# Mutating a nanobody against a RidA family protein

The target is a RidA family protein from Alphaproteobacteria.

Target sequence: MKRAYPAHPAVPISKTIRAGDFIFTSAYGPWIFDPEKVVFDEVGNMLDDGTGNLEMPFEEQVHRTFGFIKDALTLENCTLADVVKCECWLTDPRDFRAFNAIYMTYFSKDPPVRSVFPMRFMFTCKVEMQVIAYKPLKE

Starting nanobody, numbered sequentially along the chain: QVQLVESGGGLVRTGGSLRLSCAASGSGVRIFSAKWYRQAPGLQREWIATISSSGTIEYASSVEGRFTGSRENEETVYLYLNNLEPEDTAVYYCEVLLYGDADDYWGQGTQVTVSS

Modelled complex:
């Protein structure tokens, strides 16, 4: 069984998908994407990526990202305790220690399997995350 | 230890108004987002509104234009119920997602009763 929750009509992405007993989220960052705010100059350079959160400190970006993931999980009545895999991407590997300090406040018991990679994003942000949860449907 | 207290319910006549409150308490509590639900006797729980961390508020079509959500601060959100009708009679619940906490929290509910 597959159940999907669309993000925005202009964006070809789901917020969340249930596939059987597993729940998948999109990658989330600290941003709120608005496709109507995207601006290009006359030669095609992106002047505004539609996100609007460029000045947020790293720690706040991590907390916001976790919050959006929690929100996406509620669509299938899941919490972070249901997460079995967490993929994390950071722009700057020097933030890894601060990232872990915050991460541990969300995943203190039976933490999921995890990957963390340095990365340059399509959006202006310092962190993005994506999760897979496991929660069988009750009959 | 986090505690979530809903309040503001009561008995009101048709056309009346109420303000529901959802307050989270505990060390270091910060609400990321909150959702309001209601459940009338014999019916399934109905989503009413979502108050996001950005301040954006979404409403179910059944209450749009009559109900207004707001965020007081990092610990408290409100739901203003205006132009109440007997069909709005239900127990109203909030669900709160917190920063820095793996768990999500539900209140025990507050009764709203609308008389004709």
């Amino acid at each position: 069984m597959k159940r999907a929750y669309p993000a925005h009509p202009a964006v070809p992405i789901s917020k969340t998908i249930r596939a059987g007993d597993f729940i998948f989220t999109s990658a989330y960052g600290p941003w709120i994407f608005d496709p109507e705010k995207v601006v290009f100059d006359e030669v095609g350079n992106m002047l505004d990526d539609g996100t609007g959160n460029l000045e947020m400190p790293f720690e706040e970006q991590v907390h916001r990202t976790f919050g959006f993931i929690k929100d996406a999980l509620t669509l299938e009545n899941c919490t972070l305790a249901d997460v079995v895999k967490c993929e994390c991407w950071l722009t700057d590997p020097r933030d890894f220690r601060a990232f872990n300090a915050i991460y541990m406040t969300y995943f203190s018991k039976d933490p999921p399997v995890r990957s963390v990679f340095p990365m340059r994003f399509m959006f202006t942000c310092k962190v993005e995350m994506q999760v897979i949860a496991y929660k069988p449907l009750k009959e | 230890q986090v505690q979530l207290v809903e309040s503001g319910g009561g008995l009101v006549r048709t056309g009346g108004s109420l303000r529901l409150s959802c307050a989270a308490s505990g060390s270091g509590v910060r609400i990321f987002s909150a959702k309001w639900y209601r459940q009338a006797p014999g019916l399934q729980r109905e989503w009413i509104a979502t108050i996001s961390s950005s301040g954006t508020i979404e409403y179910a079509s059944s209450v749009e234009g009559r109900f207004t959500g707001s965020r007081e601060n990092e610990e408290t959100v409100y739901l203003y119920l205006n132009n109440l009708e007997p069909e709005d009679t239900a127990v109203y619940y909030c669900e709160v997602l917190l920063y820095g906490d793996a768990d999500d929290y539900w209140g025990q509910g507050t009764q709203v009763t609308v008389s004709s």

All structures and outcomes here are computed predictions, not measurements.

## Leu97→Tyr

Leu97, in the binder's CDR3, rests against Lys70, Asp71 and Thr74 on a target helix. In the Leu97→Tyr mutant, binding is predicted to be far weaker than in the starting design, which remains the incumbent, the best design so far. No reliable complex emerges, perhaps because tyrosine's rigid ring cannot fit where leucine does.

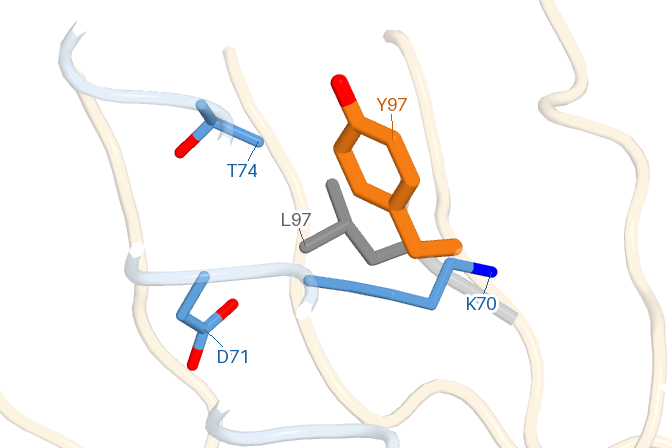
Leu97→Tyr, with the old side chain gray, the new one orange, and target Lys70, Asp71 and Thr74 blue. These views use one predicted model apiece and draw its polar contacts as dashes; some don't hold up in repeat predictions, and the text doesn't count them.

## Ser52→Phe/Asp103→Gly

Ser52 in CDR2 has no steady target contact, while Asp103 in CDR3 makes a backbone hydrogen bond to target Lys70. This mutant is expected to bind much less avidly than the incumbent. Its placement is uncertain. Added bulk at 52 or a loop loosened by glycine could be responsible.

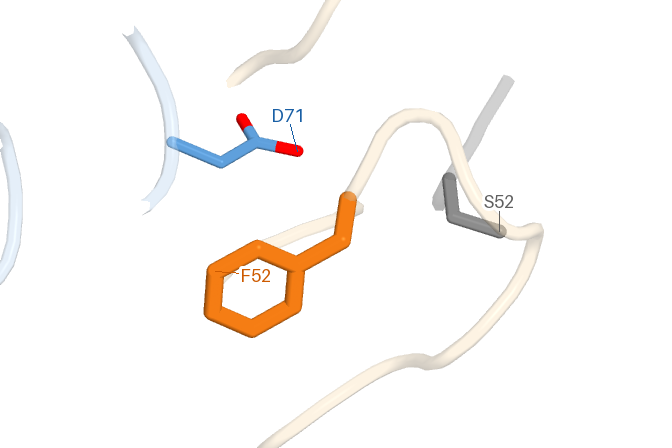
Ser52→Phe near target Asp71.

## Ser53→Phe

Ser53 in CDR2 only grazes target Phe68. If Ser53→Phe is applied, predicted binding goes up, and the mutant becomes the incumbent.

The new ring lies against target Ile32, Arg64 and Phe68, probably covering nonpolar surface that serine is too small and polar to use. Elsewhere, binder Phe32 gains contact with target Asp71, and binder Lys35 still touches target Thr74 but loses its hydrogen bond there.

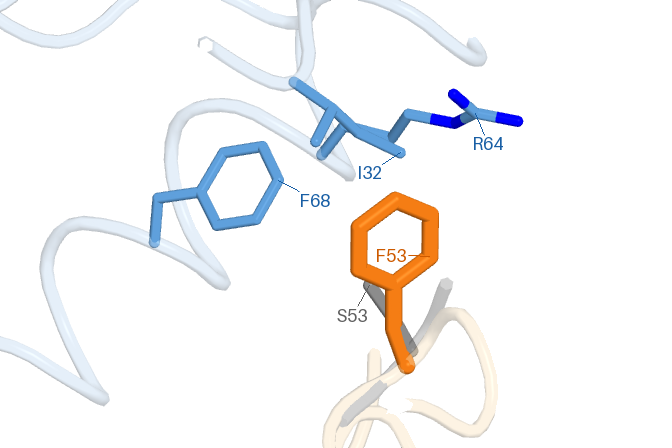
Ser53→Phe with target Ile32, Arg64 and Phe68.

## Phe32→His/Asp104→Thr

Phe32 in CDR1 covers target Arg64, Gly67, Phe68 and Asp71. Asp104 in CDR3 forms a salt bridge with target Lys70 and touches Thr79. In this mutant, modelled binding is far weaker than in the incumbent. No dependable pose is found. Histidine is more polar than phenylalanine and threonine lacks aspartate's charge, so either could hurt.

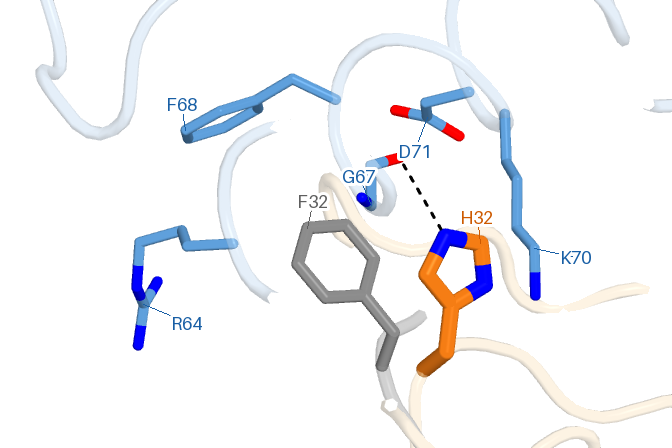
Phe32→His with target Arg64, Gly67, Phe68, Lys70 and Asp71.

## Tyr99→Pro

Tyr99 in CDR3 leans on target His63. The Tyr99→Pro mutant is predicted to bind far less avidly than the incumbent. It cannot be placed with confidence. Proline removes the aromatic ring and restricts the backbone, which may distort the neighbouring stretch that holds target Lys70.

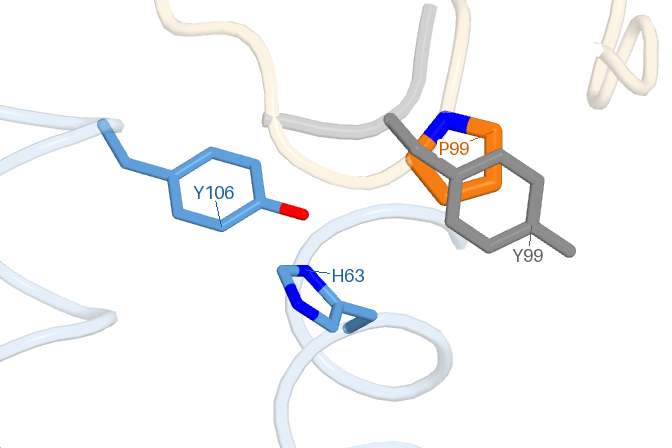
Tyr99→Pro with target His63 and Tyr106.

## Asp101→Leu/Asp104→Gln

Both CDR3 aspartates engage target Lys70, Asp101 through a backbone hydrogen bond and Asp104 through its salt bridge. With these mutations, computed binding drops sharply. There is no trustworthy complex to inspect, but removing two negative charges near a lysine plausibly costs electrostatic attraction. Neither mutation can be blamed alone.

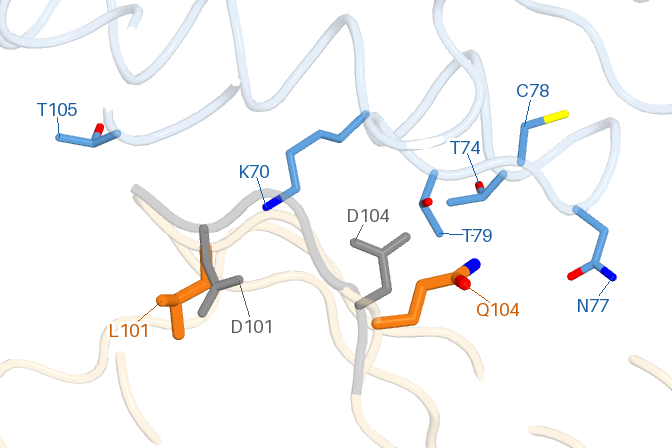
Asp101→Leu/Asp104→Gln with target residues including Lys70, Thr74 and Thr79.

## Asp103→Glu

Binder Asp103 has a backbone hydrogen bond to target Lys70. In the Asp103→Glu mutant, predicted binding is about as strong as in the incumbent, which is retained. Glutamate makes the same bond and keeps the charge, so its extra methylene apparently matters little.

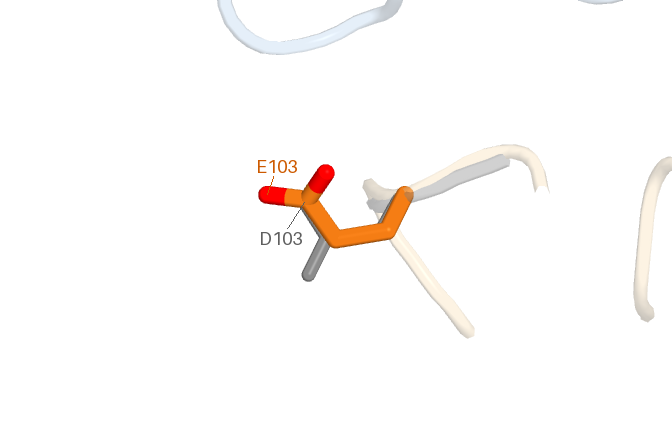
Asp103→Glu, with no target residue close enough to draw.

## Phe32→Asn

Binder Phe32 spans the target helix from Arg64 to Asp71, over Gly67 and Phe68. The Phe32→Asn mutant is expected to bind much less avidly than the incumbent. No convincing pose results. A helical glycine leaves room for a broad ring to lie close, and small, polar asparagine probably cannot fill that space.

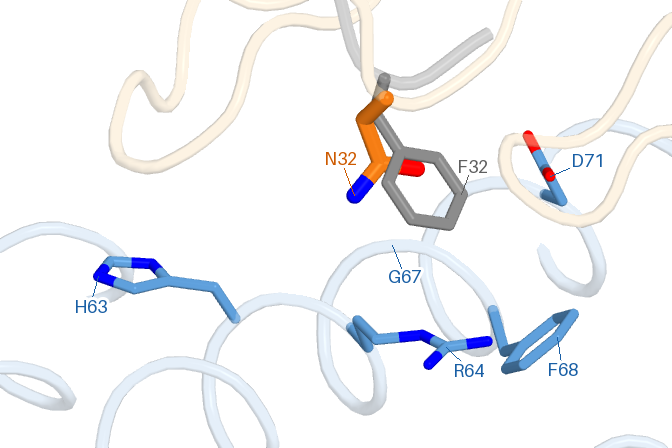
Phe32→Asn with target His63, Arg64, Gly67, Phe68 and Asp71.

## Leu97→Gly

Binder Leu97 sits against target Lys70, Asp71 and Thr74. If it becomes glycine, predicted binding falls steeply. The binder finds no reliable position. With tyrosine also faring badly, the site seems to need a medium-sized nonpolar side chain, although glycine may also loosen the backbone.

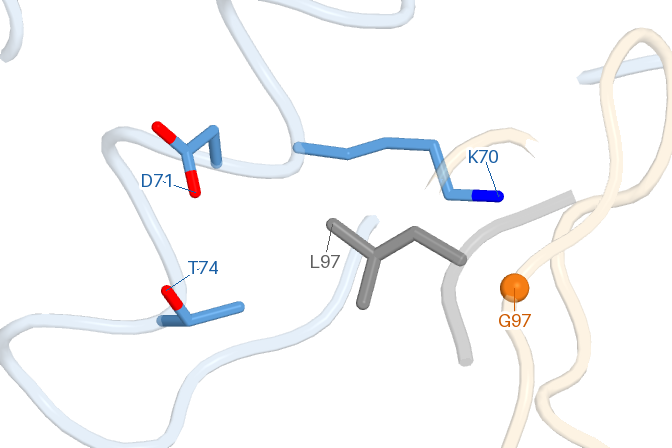
Leu97→Gly with target Lys70, Asp71 and Thr74.

## Leu98→Ile

Leu98 in CDR3 contributes a backbone hydrogen bond to target Lys70. In the Leu98→Ile mutant, modelled binding is far stronger than in the incumbent, and the mutation is carried forward with Ser53→Phe.

Ile98 itself has no steady target contact. Binder Lys35 trades a salt bridge with target Asp71 for a hydrogen bond to Thr74, and binder Ser54 now meets target Ile32. Binder Ala102 gains a backbone hydrogen bond to target Lys70, while binder Gly100 loses one to target Tyr106. These exchanges do not clearly explain so large a gain. Isoleucine branches next to the backbone and may favor a better-fitting loop shape.

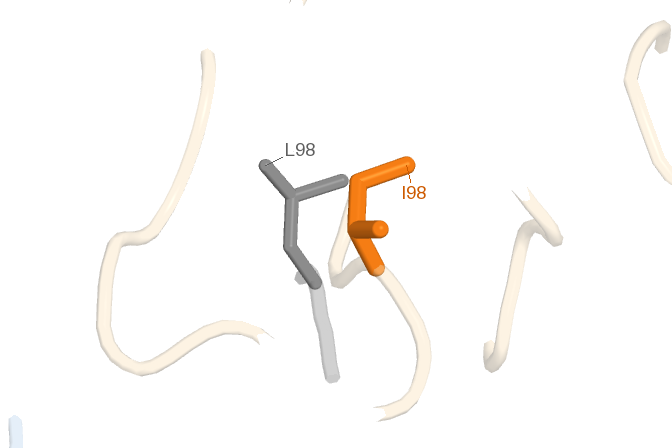
Leu98→Ile, with no target residue near enough to show.

## Ser33→Asn/Tyr99→Asn

In the incumbent, Ser33 of CDR1 hydrogen-bonds to target Asp71. Binder Tyr99 contacts target His63 and Arg64 and hydrogen-bonds to the backbone of Glu60. This mutant is predicted to bind far less avidly than the incumbent. Its pose is unresolved. Asparagine may be too long at 33, too short at 99, or both.

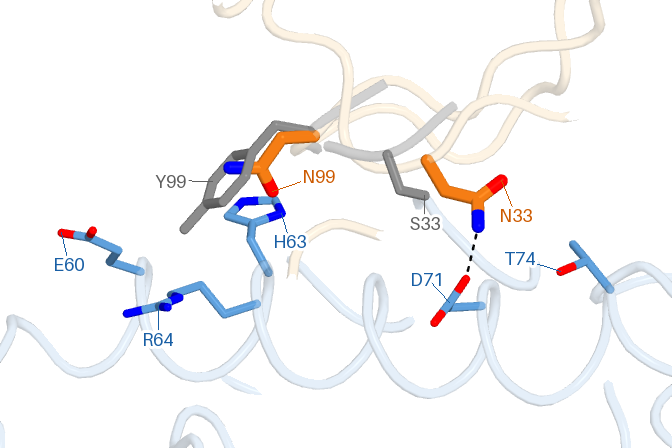
Ser33→Asn/Tyr99→Asn with target Glu60, His63, Arg64, Asp71 and Thr74.

## Ser54→His/Tyr99→Asp

Ser54 in CDR2 touches target Ile32, and binder Tyr99 reaches target Glu60, His63 and Arg64. If both mutations are applied, computed binding goes down sharply. His54 keeps the Ile32 contact, whereas Asp99 has no steady partner. Losing the ring and adding a negative charge near Glu60 is the likelier cause, though histidine is not tested alone.

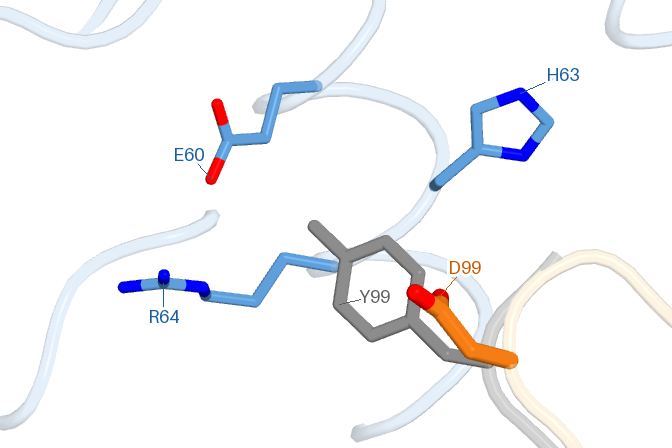
Tyr99→Asp with target Glu60, His63 and Arg64.

## Phe32→Trp/Glu95→Leu

Binder Phe32 now contacts target Gly67, Phe68 and Asp71, while Glu95 in CDR3 just brushes target Thr74. In this mutant, predicted binding is stronger than in the incumbent, and both mutations are kept.

Trp32 covers target Arg64, Gly67 and Phe68, and hydrogen-bonds to Asp71 and the Gly67 backbone. Leu95 settles against target Thr74. Tryptophan offers a wider ring and an NH donor, and leucine suits threonine's methyl group, so either or both may supply the gain.

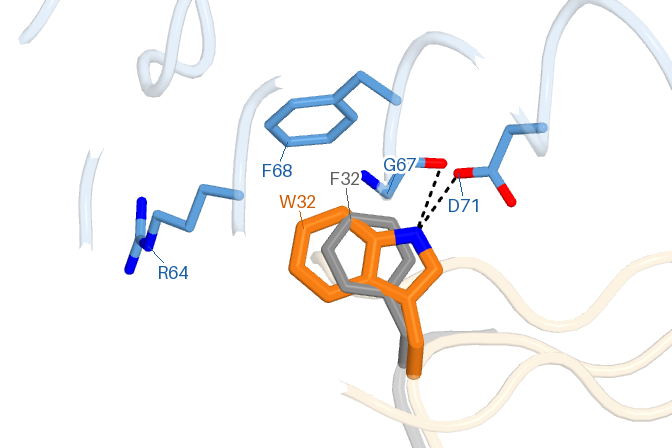
Phe32→Trp with target Arg64, Gly67, Phe68 and Asp71.

## Trp32→Tyr

Binder Trp32 lies across target Arg64, Gly67 and Phe68, with hydrogen bonds to Gly67 and Asp71. The Trp32→Tyr mutant is expected to bind much less avidly than the incumbent.

Tyr32 rests only on target Gly67 and hydrogen-bonds to the Phe68 backbone. Binder Lys35 switches from target Thr74 back to Asp71, and binder Gly100 regains its bond to target Tyr106. Binder Ala102 loses its bond to target Lys70, and binder Glu58 loses a salt bridge with target Lys15. Aromaticity alone seems insufficient, and ring shape and donor position probably matter too.

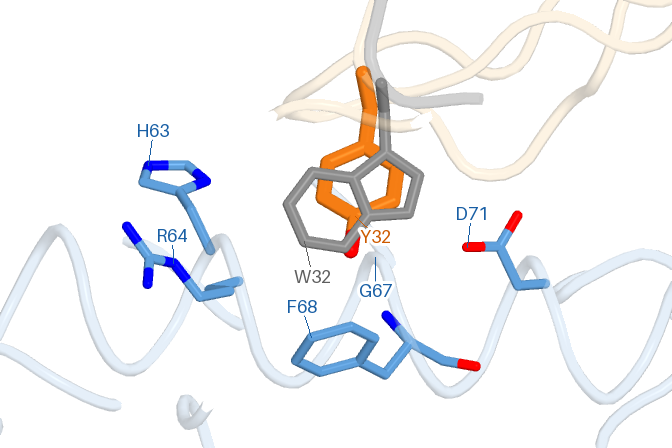
Trp32→Tyr with target His63, Arg64, Gly67, Phe68 and Asp71.

## Trp32→Leu/Asp101→Met

Binder Trp32 occupies the patch around target Gly67, and binder Asp101 makes a backbone hydrogen bond to target Lys70. With both replaced, predicted binding falls far below the incumbent's. No credible complex emerges. Leucine lacks the flat ring and its donor, and methionine removes a charge near Lys70, so both may contribute.

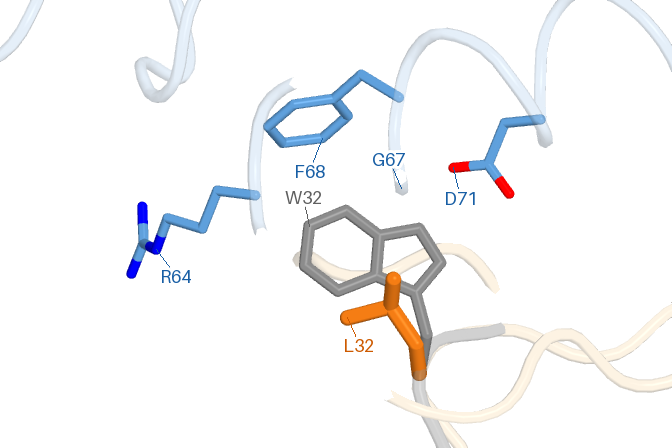
Trp32→Leu, laid onto the earlier design's pose, with target Arg64, Gly67, Phe68 and Asp71.

## What this target wants from a binder

The best design carries Phe32→Trp/Ser53→Phe/Glu95→Leu/Leu98→Ile. It has a confidently modelled interface and is predicted to bind far better than the start.

Final sequence: QVQLVESGGGLVRTGGSLRLSCAASGSGVRIWSAKWYRQAPGLQREWIATISFSGTIEYASSVEGRFTGSRENEETVYLYLNNLEPEDTAVYYCLVLIYGDADDYWGQGTQVTVSS

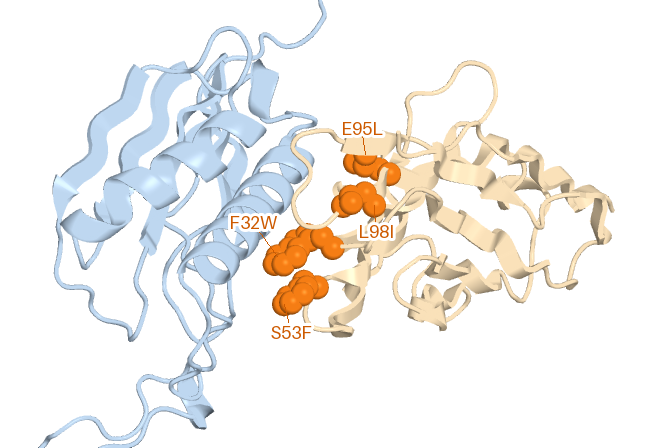
The final complex, with the target pale blue, the binder pale orange and the mutated side chains as orange spheres.

The predictions favor broad rings over the target's Arg64, Gly67 and Phe68. Tryptophan or phenylalanine serves at binder position 32, with tryptophan's advantage seen only alongside Leu95, and phenylalanine at 53 extends the coverage to target Ile32. Along the same helix, they favor binder leucines at 95 and 97 against Thr74, and binder Tyr99 against His63.

Around target Lys70, they favor an acidic CDR3, with backbone hydrogen bonds from positions 101 to 103 and a salt bridge from Asp104. Position 103 accepts either acid, and isoleucine at 98 appears to help indirectly. Binder Ser33, Lys35 and Glu58 add polar links to target Asp71, Thr74 and Lys15, respectively.

The clearest things to avoid are asparagine or tyrosine at binder position 32, tyrosine or glycine at 97, and proline at 99. The predictions also disfavor small polar residues at 99 and loss of the acids at 101, 103 and 104, though that evidence comes only from double mutants.